Antibody Fv Mutants Against an SCP2 Domain

The target is a fungal SCP2 domain-containing protein: MSDVKVPGFQASELIAGLQTAFGKYSDTEKQAEIKKNNGIFELQVTNDKKETATWTIDLKKTGTVYKGKAQPKADVTIILSDATLMELASGKLNGQKAYMTGKLKTRGNMMLATKLDGVLKGAKAKL

The starting Fv, numbered sequentially along its heavy chain (HC) and light chain (LC): VH: EVQLVESGGGLIQPGGSLRLSCAASGLTLSDYMMSWVRQAPGKGLEWVSVIISSEGFKYADSVKGRFTISRDNSKNTLYLQMNSLRAEDTAVYYCAREESYYFSWGQGTLVTVSS VL: DIQMTQSPSSLSASVGDRVTITCQASQDDDIEPNWYQQKPGKAPKLLIYDADTLQTGVPSRFSGSGSGTDFTFTISSLQPEDIATYYCQQTVALPLTFGQGTRLEIK

Here is the predicted structure of the unmutated complex.
Amino acid sequence: MSDVKVPGFQASELIAGLQTAFGKYSDTEKQAEIKKNNGIFELQVTNDKKETATWTIDLKKTGTVYKGKAQPKADVTIILSDATLMELASGKLNGQKAYMTGKLKTRGNMMLATKLDGVLKGAKAKL
Amino acid sequence: EVQLVESGGGLIQPGGSLRLSCAASGLTLSDYMMSWVRQAPGKGLEWVSVIISSEGFKYADSVKGRFTISRDNSKNTLYLQMNSLRAEDTAVYYCAREESYYFSWGQGTLVTVSS
Amino acid sequence: DIQMTQSPSSLSASVGDRVTITCQASQDDDIEPNWYQQKPGKAPKLLIYDADTLQTGVPSRFSGSGSGTDFTFTISSLQPEDIATYYCQQTVALPLTFGQGTRLEIK
Repeated sequence: MSDVKVPGFQASELIAGLQTAFGKYSDTEKQAEIKKNNGIFELQVTNDKKETATWTIDLKKTGTVYKGKAQPKADVTIILSDATLMELASGKLNGQKAYMTGKLKTRGNMMLATKLDGVLKGAKAKL
Repeated sequence: EVQLVESGGGLIQPGGSLRLSCAASGLTLSDYMMSWVRQAPGKGLEWVSVIISSEGFKYADSVKGRFTISRDNSKNTLYLQMNSLRAEDTAVYYCAREESYYFSWGQGTLVTVSS
Repeated sequence: DIQMTQSPSSLSASVGDRVTITCQASQDDDIEPNWYQQKPGKAPKLLIYDADTLQTGVPSRFSGSGSGTDFTFTISSLQPEDIATYYCQQTVALPLTFGQGTRLEIK
């Protein structure tokens, strides 16, 4: 497993946990998550110091999480703050509301973006 | 093939109401973000409203409180209820799918608000 | 709201000319705009998405470029059938906002 942590981001521990959770999925469970989501999410996260980190969640082909831009091209790029990502993961904010209120911005498939909170919470349950 | 067909436009007096319909084929409306976009004669495109889900919708400030977006999934039809119509609401109204990098647009239906 | 400011508002050019239209965003929110062509009486047609990617079936004389807040749409050699109004649009945040449009005419 590659190291996905980026210093200065609360999201680092969340993303590392997500990577660990995906590693615990059986092949059947991984394929079910891929079929359910069918998308590559690229997250562009900004911290309170205006620094940016990029992570990719591949729930279309590989069922993996990695640091950096999506390869192949993401189905959705989601631009949000470190704090907003943590709110989505904790359940304090759902993806649809985050989009509707401007707490996240998107390029590409915005309907897929509204599923982000479910992806984060589902993987947390596996830890 | 995706087709979006708007209807319900016409001539109406100021203060009146109209309901626009957008019948969809080749896609299931509830799977997509759907919008109304309008264009006044000789003017540019203006986003009017969007629906994402039964609980997720948003309106342009110019129509807020007067227009209501909705959809009937059993009829695969998007609606725009327009109340308290004003002359400046005169436009061609387009139904549009806003998904990924591609919009599917209907042909438009003309609403004319005039005494 | 993210405003998209398009210029010029109208433009006349000759067949074969290079035509350039610009679009400026009010915020640098990692915008990669769409570009649409609209002919009279027709719905808009998507030509370019993600700032610089040509939609399938669109002639290669059309192109887009730019980053940050400044974006450019170019027709490398204007053809008679390119008479239309052109719009940019940001798609990163609601409301999805359009530029004011550029009416292109042939001299």

Every structure and effect described here comes from computational prediction, and none has been measured.

Problem: Would the LC D50Y mutant bind more weakly or more strongly than the template, our best design so far and at present the starting Fv?

Solution: Far more weakly, the prediction says. LC D50, in CDR-L2, forms a salt bridge with K73 in a target loop. Tyrosine is bulky and uncharged, so it cannot supply that pairing, and the mutant has no reliable modelled pose. The template stays.

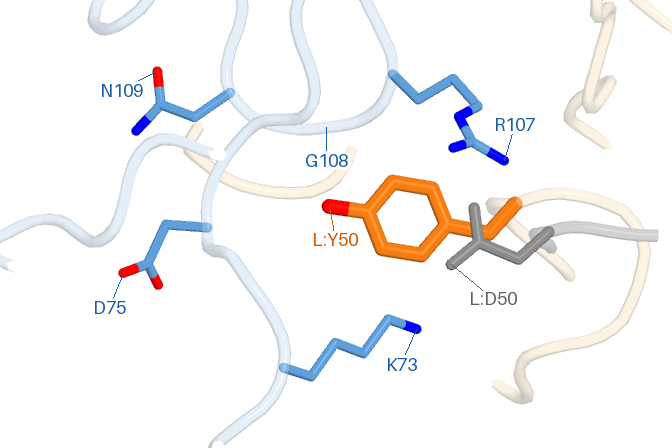
LC D50Y near target K73, D75 and R107, with the old side chain gray, the new one orange and target residues blue. Only one of the repeated predictions is pictured each time, with dashes for its possible hydrogen bonds; the discussion ignores those that don't recur across predictions.

Problem: Can we make HC F57D/LC L94F without losing binding?

Solution: No, predicted binding drops sharply. HC F57 in CDR-H2 only grazes target M100, while LC L94 in CDR-L3 rests against the target's helical Y99 and M100. No convincing complex emerges. Either a charge or a larger ring could disturb this nonpolar patch, and the pair cannot tell us which. Both are dropped.

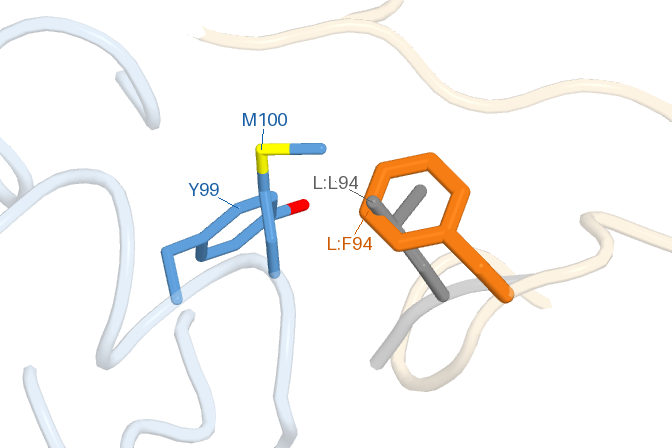
LC L94F beside target Y99 and M100.

Problem: Relative to the template, is LC A93Q a tighter or a looser binder?

Solution: Neither; predicted affinity is about the same. The CDR-L3 alanine lies against target K105, which glutamine only brushes. Elsewhere, LC D30 gains contact with target I79 and HC I52 loses its packing on target Q96. We keep alanine.

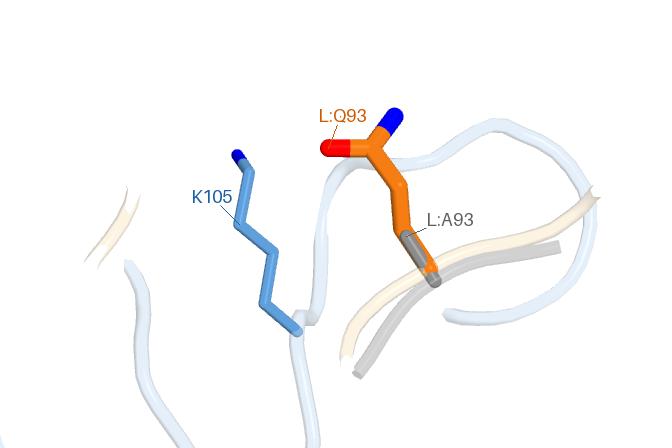
LC A93Q beside target K105.

Problem: Is HC I52H/E55L favourable or unfavourable for binding?

Solution: Strongly unfavourable, as modelled. In CDR-H2, HC I52 nestles among target Q96, Y99, M100, M110 and M111, whereas HC E55 hardly reaches Q96. The mutant cannot be placed with confidence. A polar ring in that largely greasy site is the natural suspect, but the replacements come together, and we discard both.

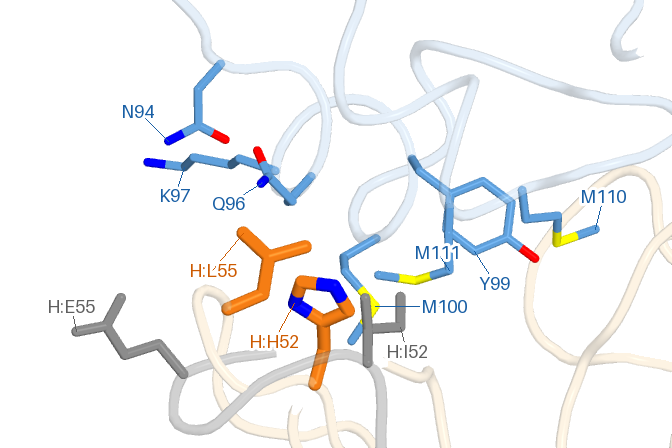
HC I52H/E55L with target residues including Q96, Y99, M100, M110 and M111.

Problem: How does LC L94F alone compare with the template in affinity?

Solution: It is predicted to fall far short. Leucine's fit against target Y99 and M100 gives way to an uncertain pose, so this replacement suffices to spoil the complex without HC F57D. Both side chains are hydrophobic, which suggests that size or shape is the difficulty. Leucine stays.

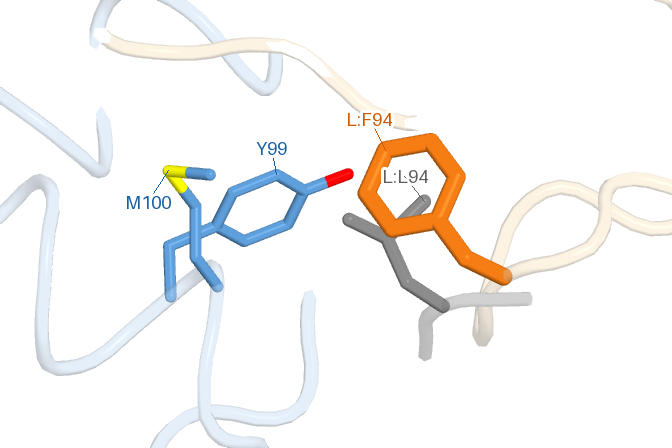
The single replacement LC L94F, with target Y99 and M100.

Problem: Would LC V92P weaken or strengthen binding?

Solution: Weaken it greatly, most likely. LC V92 in CDR-L3 lies along the target strand K105, T106 and R107, hydrogen bonding backbone to backbone with T106. Proline lacks an amide hydrogen and restricts the backbone, either of which could upset that pairing. No dependable pose results, and valine remains.

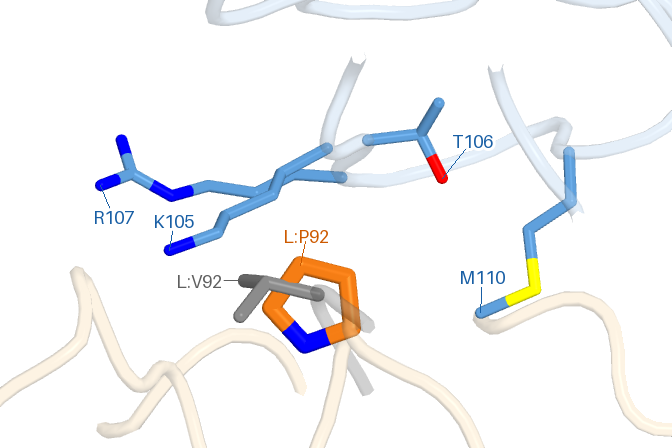
LC V92P against target K105, T106, R107 and M110.

Problem: Can we introduce HC D31E/LC T91E without sacrificing binding?

Solution: Yes, predicted binding holds steady. Position HC 31 in CDR-H1 skims target M111 with either acid. In CDR-L3, LC T91 skims target T106, and glutamate adds only a faint touch on target Y99. Neither replacement makes a firm contact, and neither is kept.

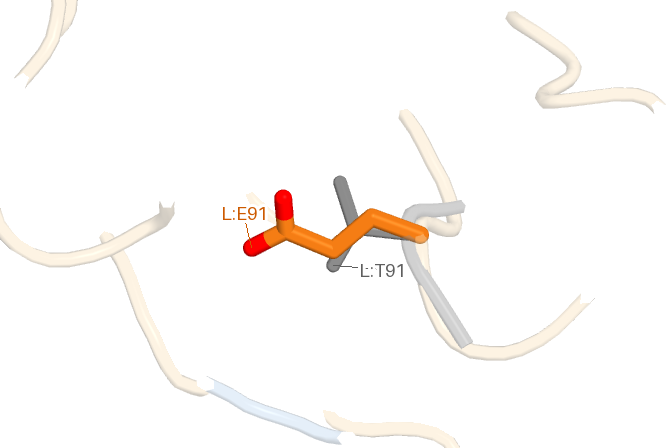
LC T91E, with no target residue near enough to draw.

Problem: Is HC D31N tighter or looser than the template?

Solution: Neither; the computed affinity roughly matches. Asparagine has the same marginal contact with target M111 as aspartate, so charge seems to matter little at this edge of the interface. The template is unchanged.

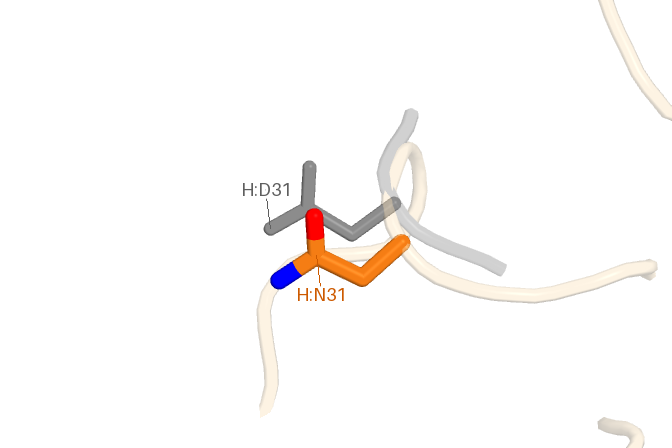
HC D31N, with no target residue in drawing range.

Problem: Does HC E98Q favour or disfavour binding?

Solution: It favours binding in the prediction. This CDR-H3 residue trades a glancing contact with target M110 for one with target G108. LC D30 gains packing on target I79, while LC E32 loses its salt bridge to target R107. These shifts do not clearly explain the gain, though a neutral amide may be easier to bury than a carboxylate. HC E98Q joins the template.

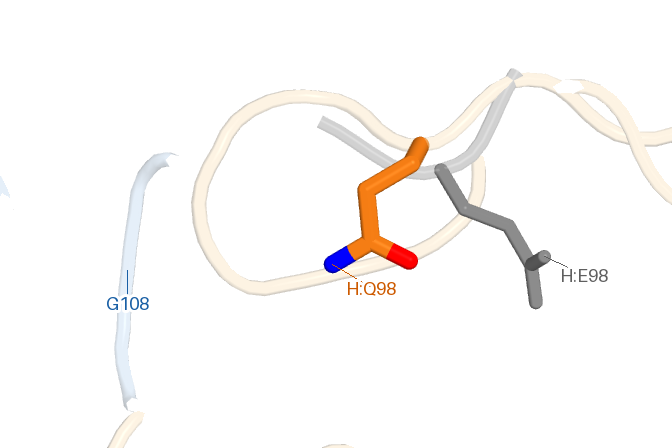
HC E98Q beside target G108.

Problem: How does the affinity of LC V92D compare with that of the new template?

Solution: It falls well below, by prediction, with no trustworthy pose. Valine packs against target T106 and R107 and keeps its backbone bond to T106. A nearby arginine might seem to invite an acid, but aspartate offers little nonpolar surface and suits strand geometry poorly. Like proline, it probably disrupts the strand pairing, so we retain valine.

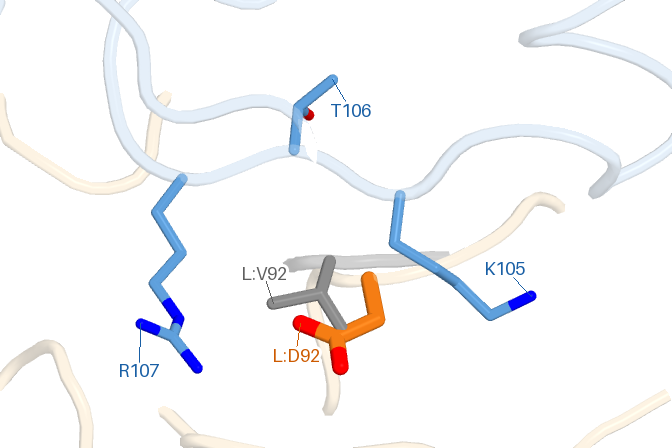
LC V92D against target K105, T106 and R107.

Problem: Would HC I52R bind more weakly or more strongly?

Solution: Much more weakly, we predict. Arginine retains isoleucine's contacts with target Q96 and M111 but loses Y99 and M100. Although HC Q98 now packs against target M110, the light chain suffers: LC D30 leaves target I79, LC D50 loses a salt bridge to target R107, and LC V92 loses packing on target T106. The site appears to prefer a compact hydrophobe, consistent with the earlier histidine mutant. Isoleucine stays.

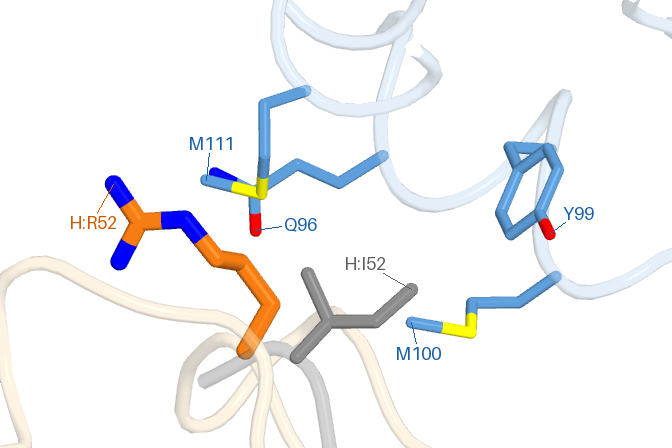
HC I52R among target Q96, Y99, M100 and M111.

Problem: Can we make LC D30N without giving up binding?

Solution: Yes, predicted binding improves. In CDR-L1, asparagine preserves aspartate's hydrogen bond to target Q44, its packing on target I79 and the bond from its backbone to target R107. The salt bridge to R107 disappears, as does that between LC D29 and target K105, while LC V92 gains packing on K105. Perhaps burying a charge beside I79 costs more than the bridges repay. LC D30N enters the template.

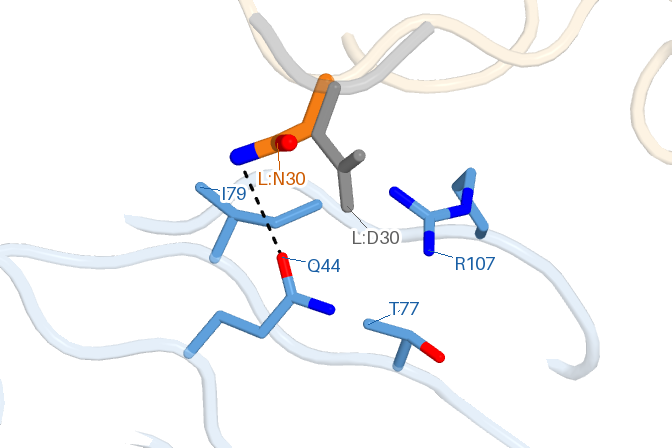
LC D30N with target Q44, T77, I79 and R107.

Problem: Is HC F57L/LC Y49D a tighter or a looser binder than this template?

Solution: Tighter, as computed. At HC 57, leucine grazes target M100 just as phenylalanine does. The framework residue LC Y49 has no lasting target contact, but aspartate there forms a salt bridge with target K73. HC K58 also gains packing on target M100, and HC Q98 a hydrogen bond to the target's M110 backbone. The new bridge is a plausible contributor, but neither replacement is tested alone. Both are carried forward.

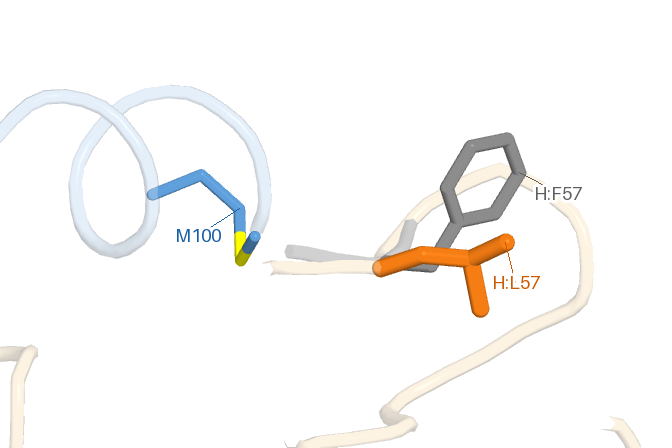
HC F57L beside target M100.

Problem: Is HC E55S/LC A93Q favourable or unfavourable?

Solution: Unfavourable, according to the prediction. Serine turns a faint contact with target Q96 into a hydrogen bond, and glutamine packs against target K105 as alanine does. LC D29 regains its bridge to K105, while LC V92 loses contact with that lysine. The contacts leave the decline unexplained. LC A93Q is neutral on the starting Fv, which casts suspicion on HC E55S, but the template has since changed. We take neither.

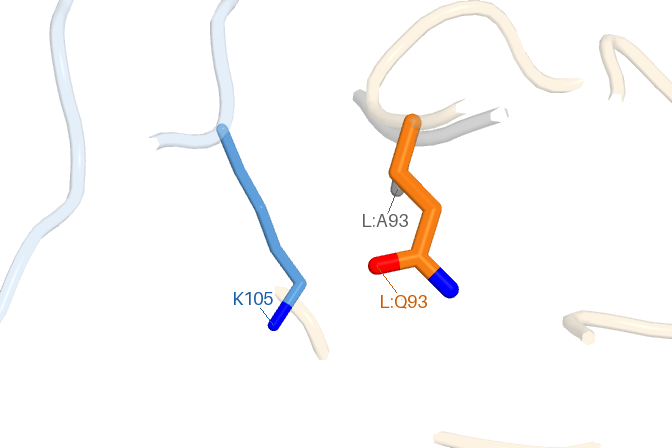
LC A93Q and the neighbouring target K105.

Problem: How does LC D50Y compare in affinity with the present template?

Solution: Its predicted affinity is far lower, and again the pose is unresolved. LC D50 now bridges both target K73 and R107. The neighbouring LC D49 evidently cannot make up for the replacement, whether the trouble is lost charge or added bulk. Aspartate stays.

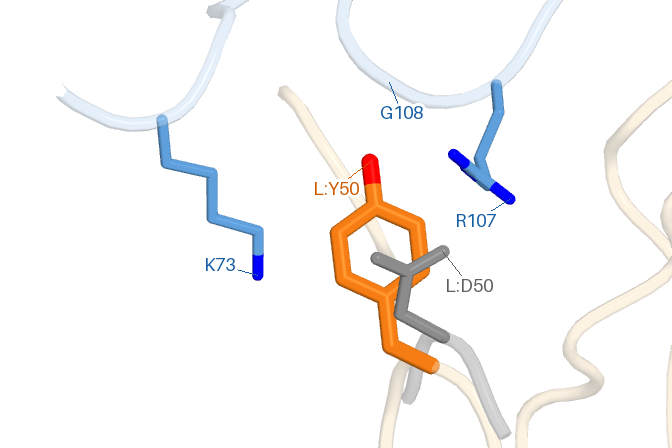
LC D50Y near target K73, R107 and G108.

Problem: Would LC T91N make binding weaker or stronger?

Solution: Far weaker, most likely. Threonine lightly touches target Y99 and T106, whereas asparagine packs against target R107. LC E32 recovers its bridge to R107, but HC Q98 loses its bonds to the target backbone at G108 and M110, and LC V92 loses packing on target T106. Glutamate is tolerated here in an earlier double mutant, so this looks like a specific rearrangement rather than a simple size limit. We keep threonine.

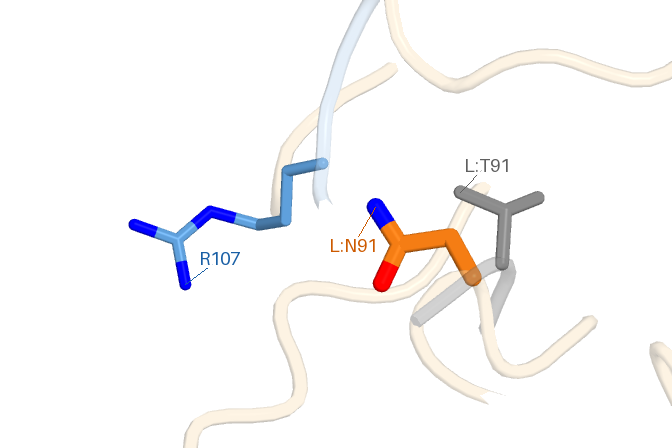
LC T91N beside target R107.

Problem: Can we make LC E32Y at no cost to binding?

Solution: Yes, binding is expected to stay about level. Tyrosine in CDR-L1 packs against target R107 as glutamate does, although LC N30 loses its backbone bond to that arginine. Glutamate forms no salt bridge in this template, which may be why its charge is dispensable. With no gain, the template stands.

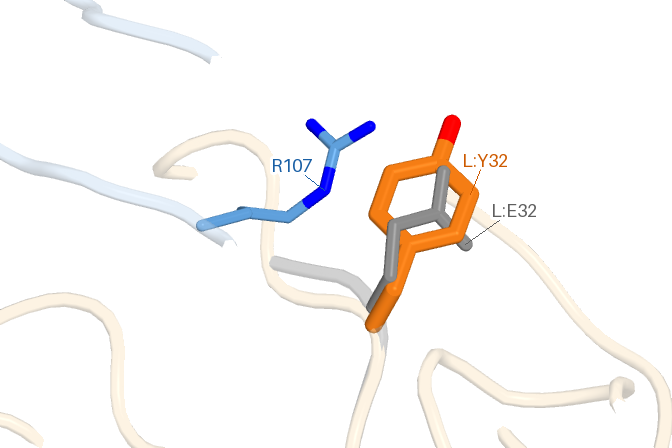
LC E32Y beside target R107.

The best design overall carries HC F57L/E98Q and LC D30N/Y49D. It has a confidently modelled interface and is predicted to bind far better than the starting Fv.

Its sequence is: VH: EVQLVESGGGLIQPGGSLRLSCAASGLTLSDYMMSWVRQAPGKGLEWVSVIISSEGLKYADSVKGRFTISRDNSKNTLYLQMNSLRAEDTAVYYCARQESYYFSWGQGTLVTVSS VL: DIQMTQSPSSLSASVGDRVTITCQASQDDNIEPNWYQQKPGKAPKLLIDDADTLQTGVPSRFSGSGSGTDFTFTISSLQPEDIATYYCQQTVALPLTFGQGTRLEIK

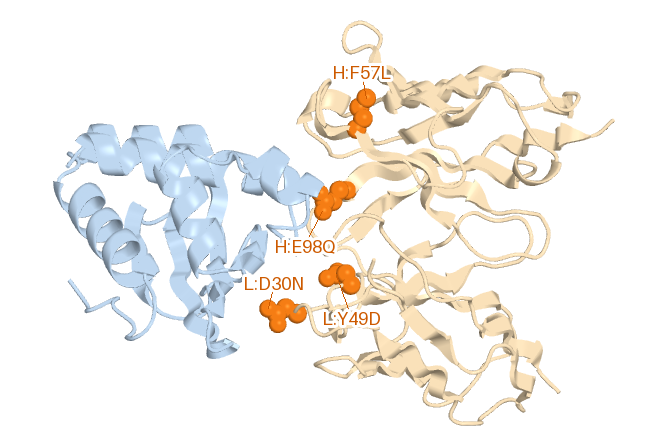
The final complex, with the target pale blue, the binder pale orange and side chains that differ from the start as orange spheres.

What, then, does this target want? On its helical patch of Y99, M100, M110 and M111, the predictions favour aliphatic side chains, notably HC I52 and LC L94, supported by HC M33 and K58, with HC S53 hydrogen bonding to target Q96. Along the target strand from K105 to R107, they favour valine at LC 92 with its backbone pairing intact.

Acids suit LC 50, which bridges target K73 and R107, and probably LC 49, which also reaches K73. HC Y101 packs against the same basic pair. Yet neutral amides are preferred to acids at LC 30, beside target Q44 and I79, and at HC 98, which bonds to the target backbone at G108 and M110. Positions HC 31, LC 32 and LC 93 tolerate the single replacements tried.

The predictions argue against arginine and possibly histidine at HC 52, phenylalanine at LC 94, proline or aspartate at LC 92, asparagine at LC 91 and tyrosine at LC 50. They favour preserving the close packing and backbone bonds, and judging each charge by its surroundings.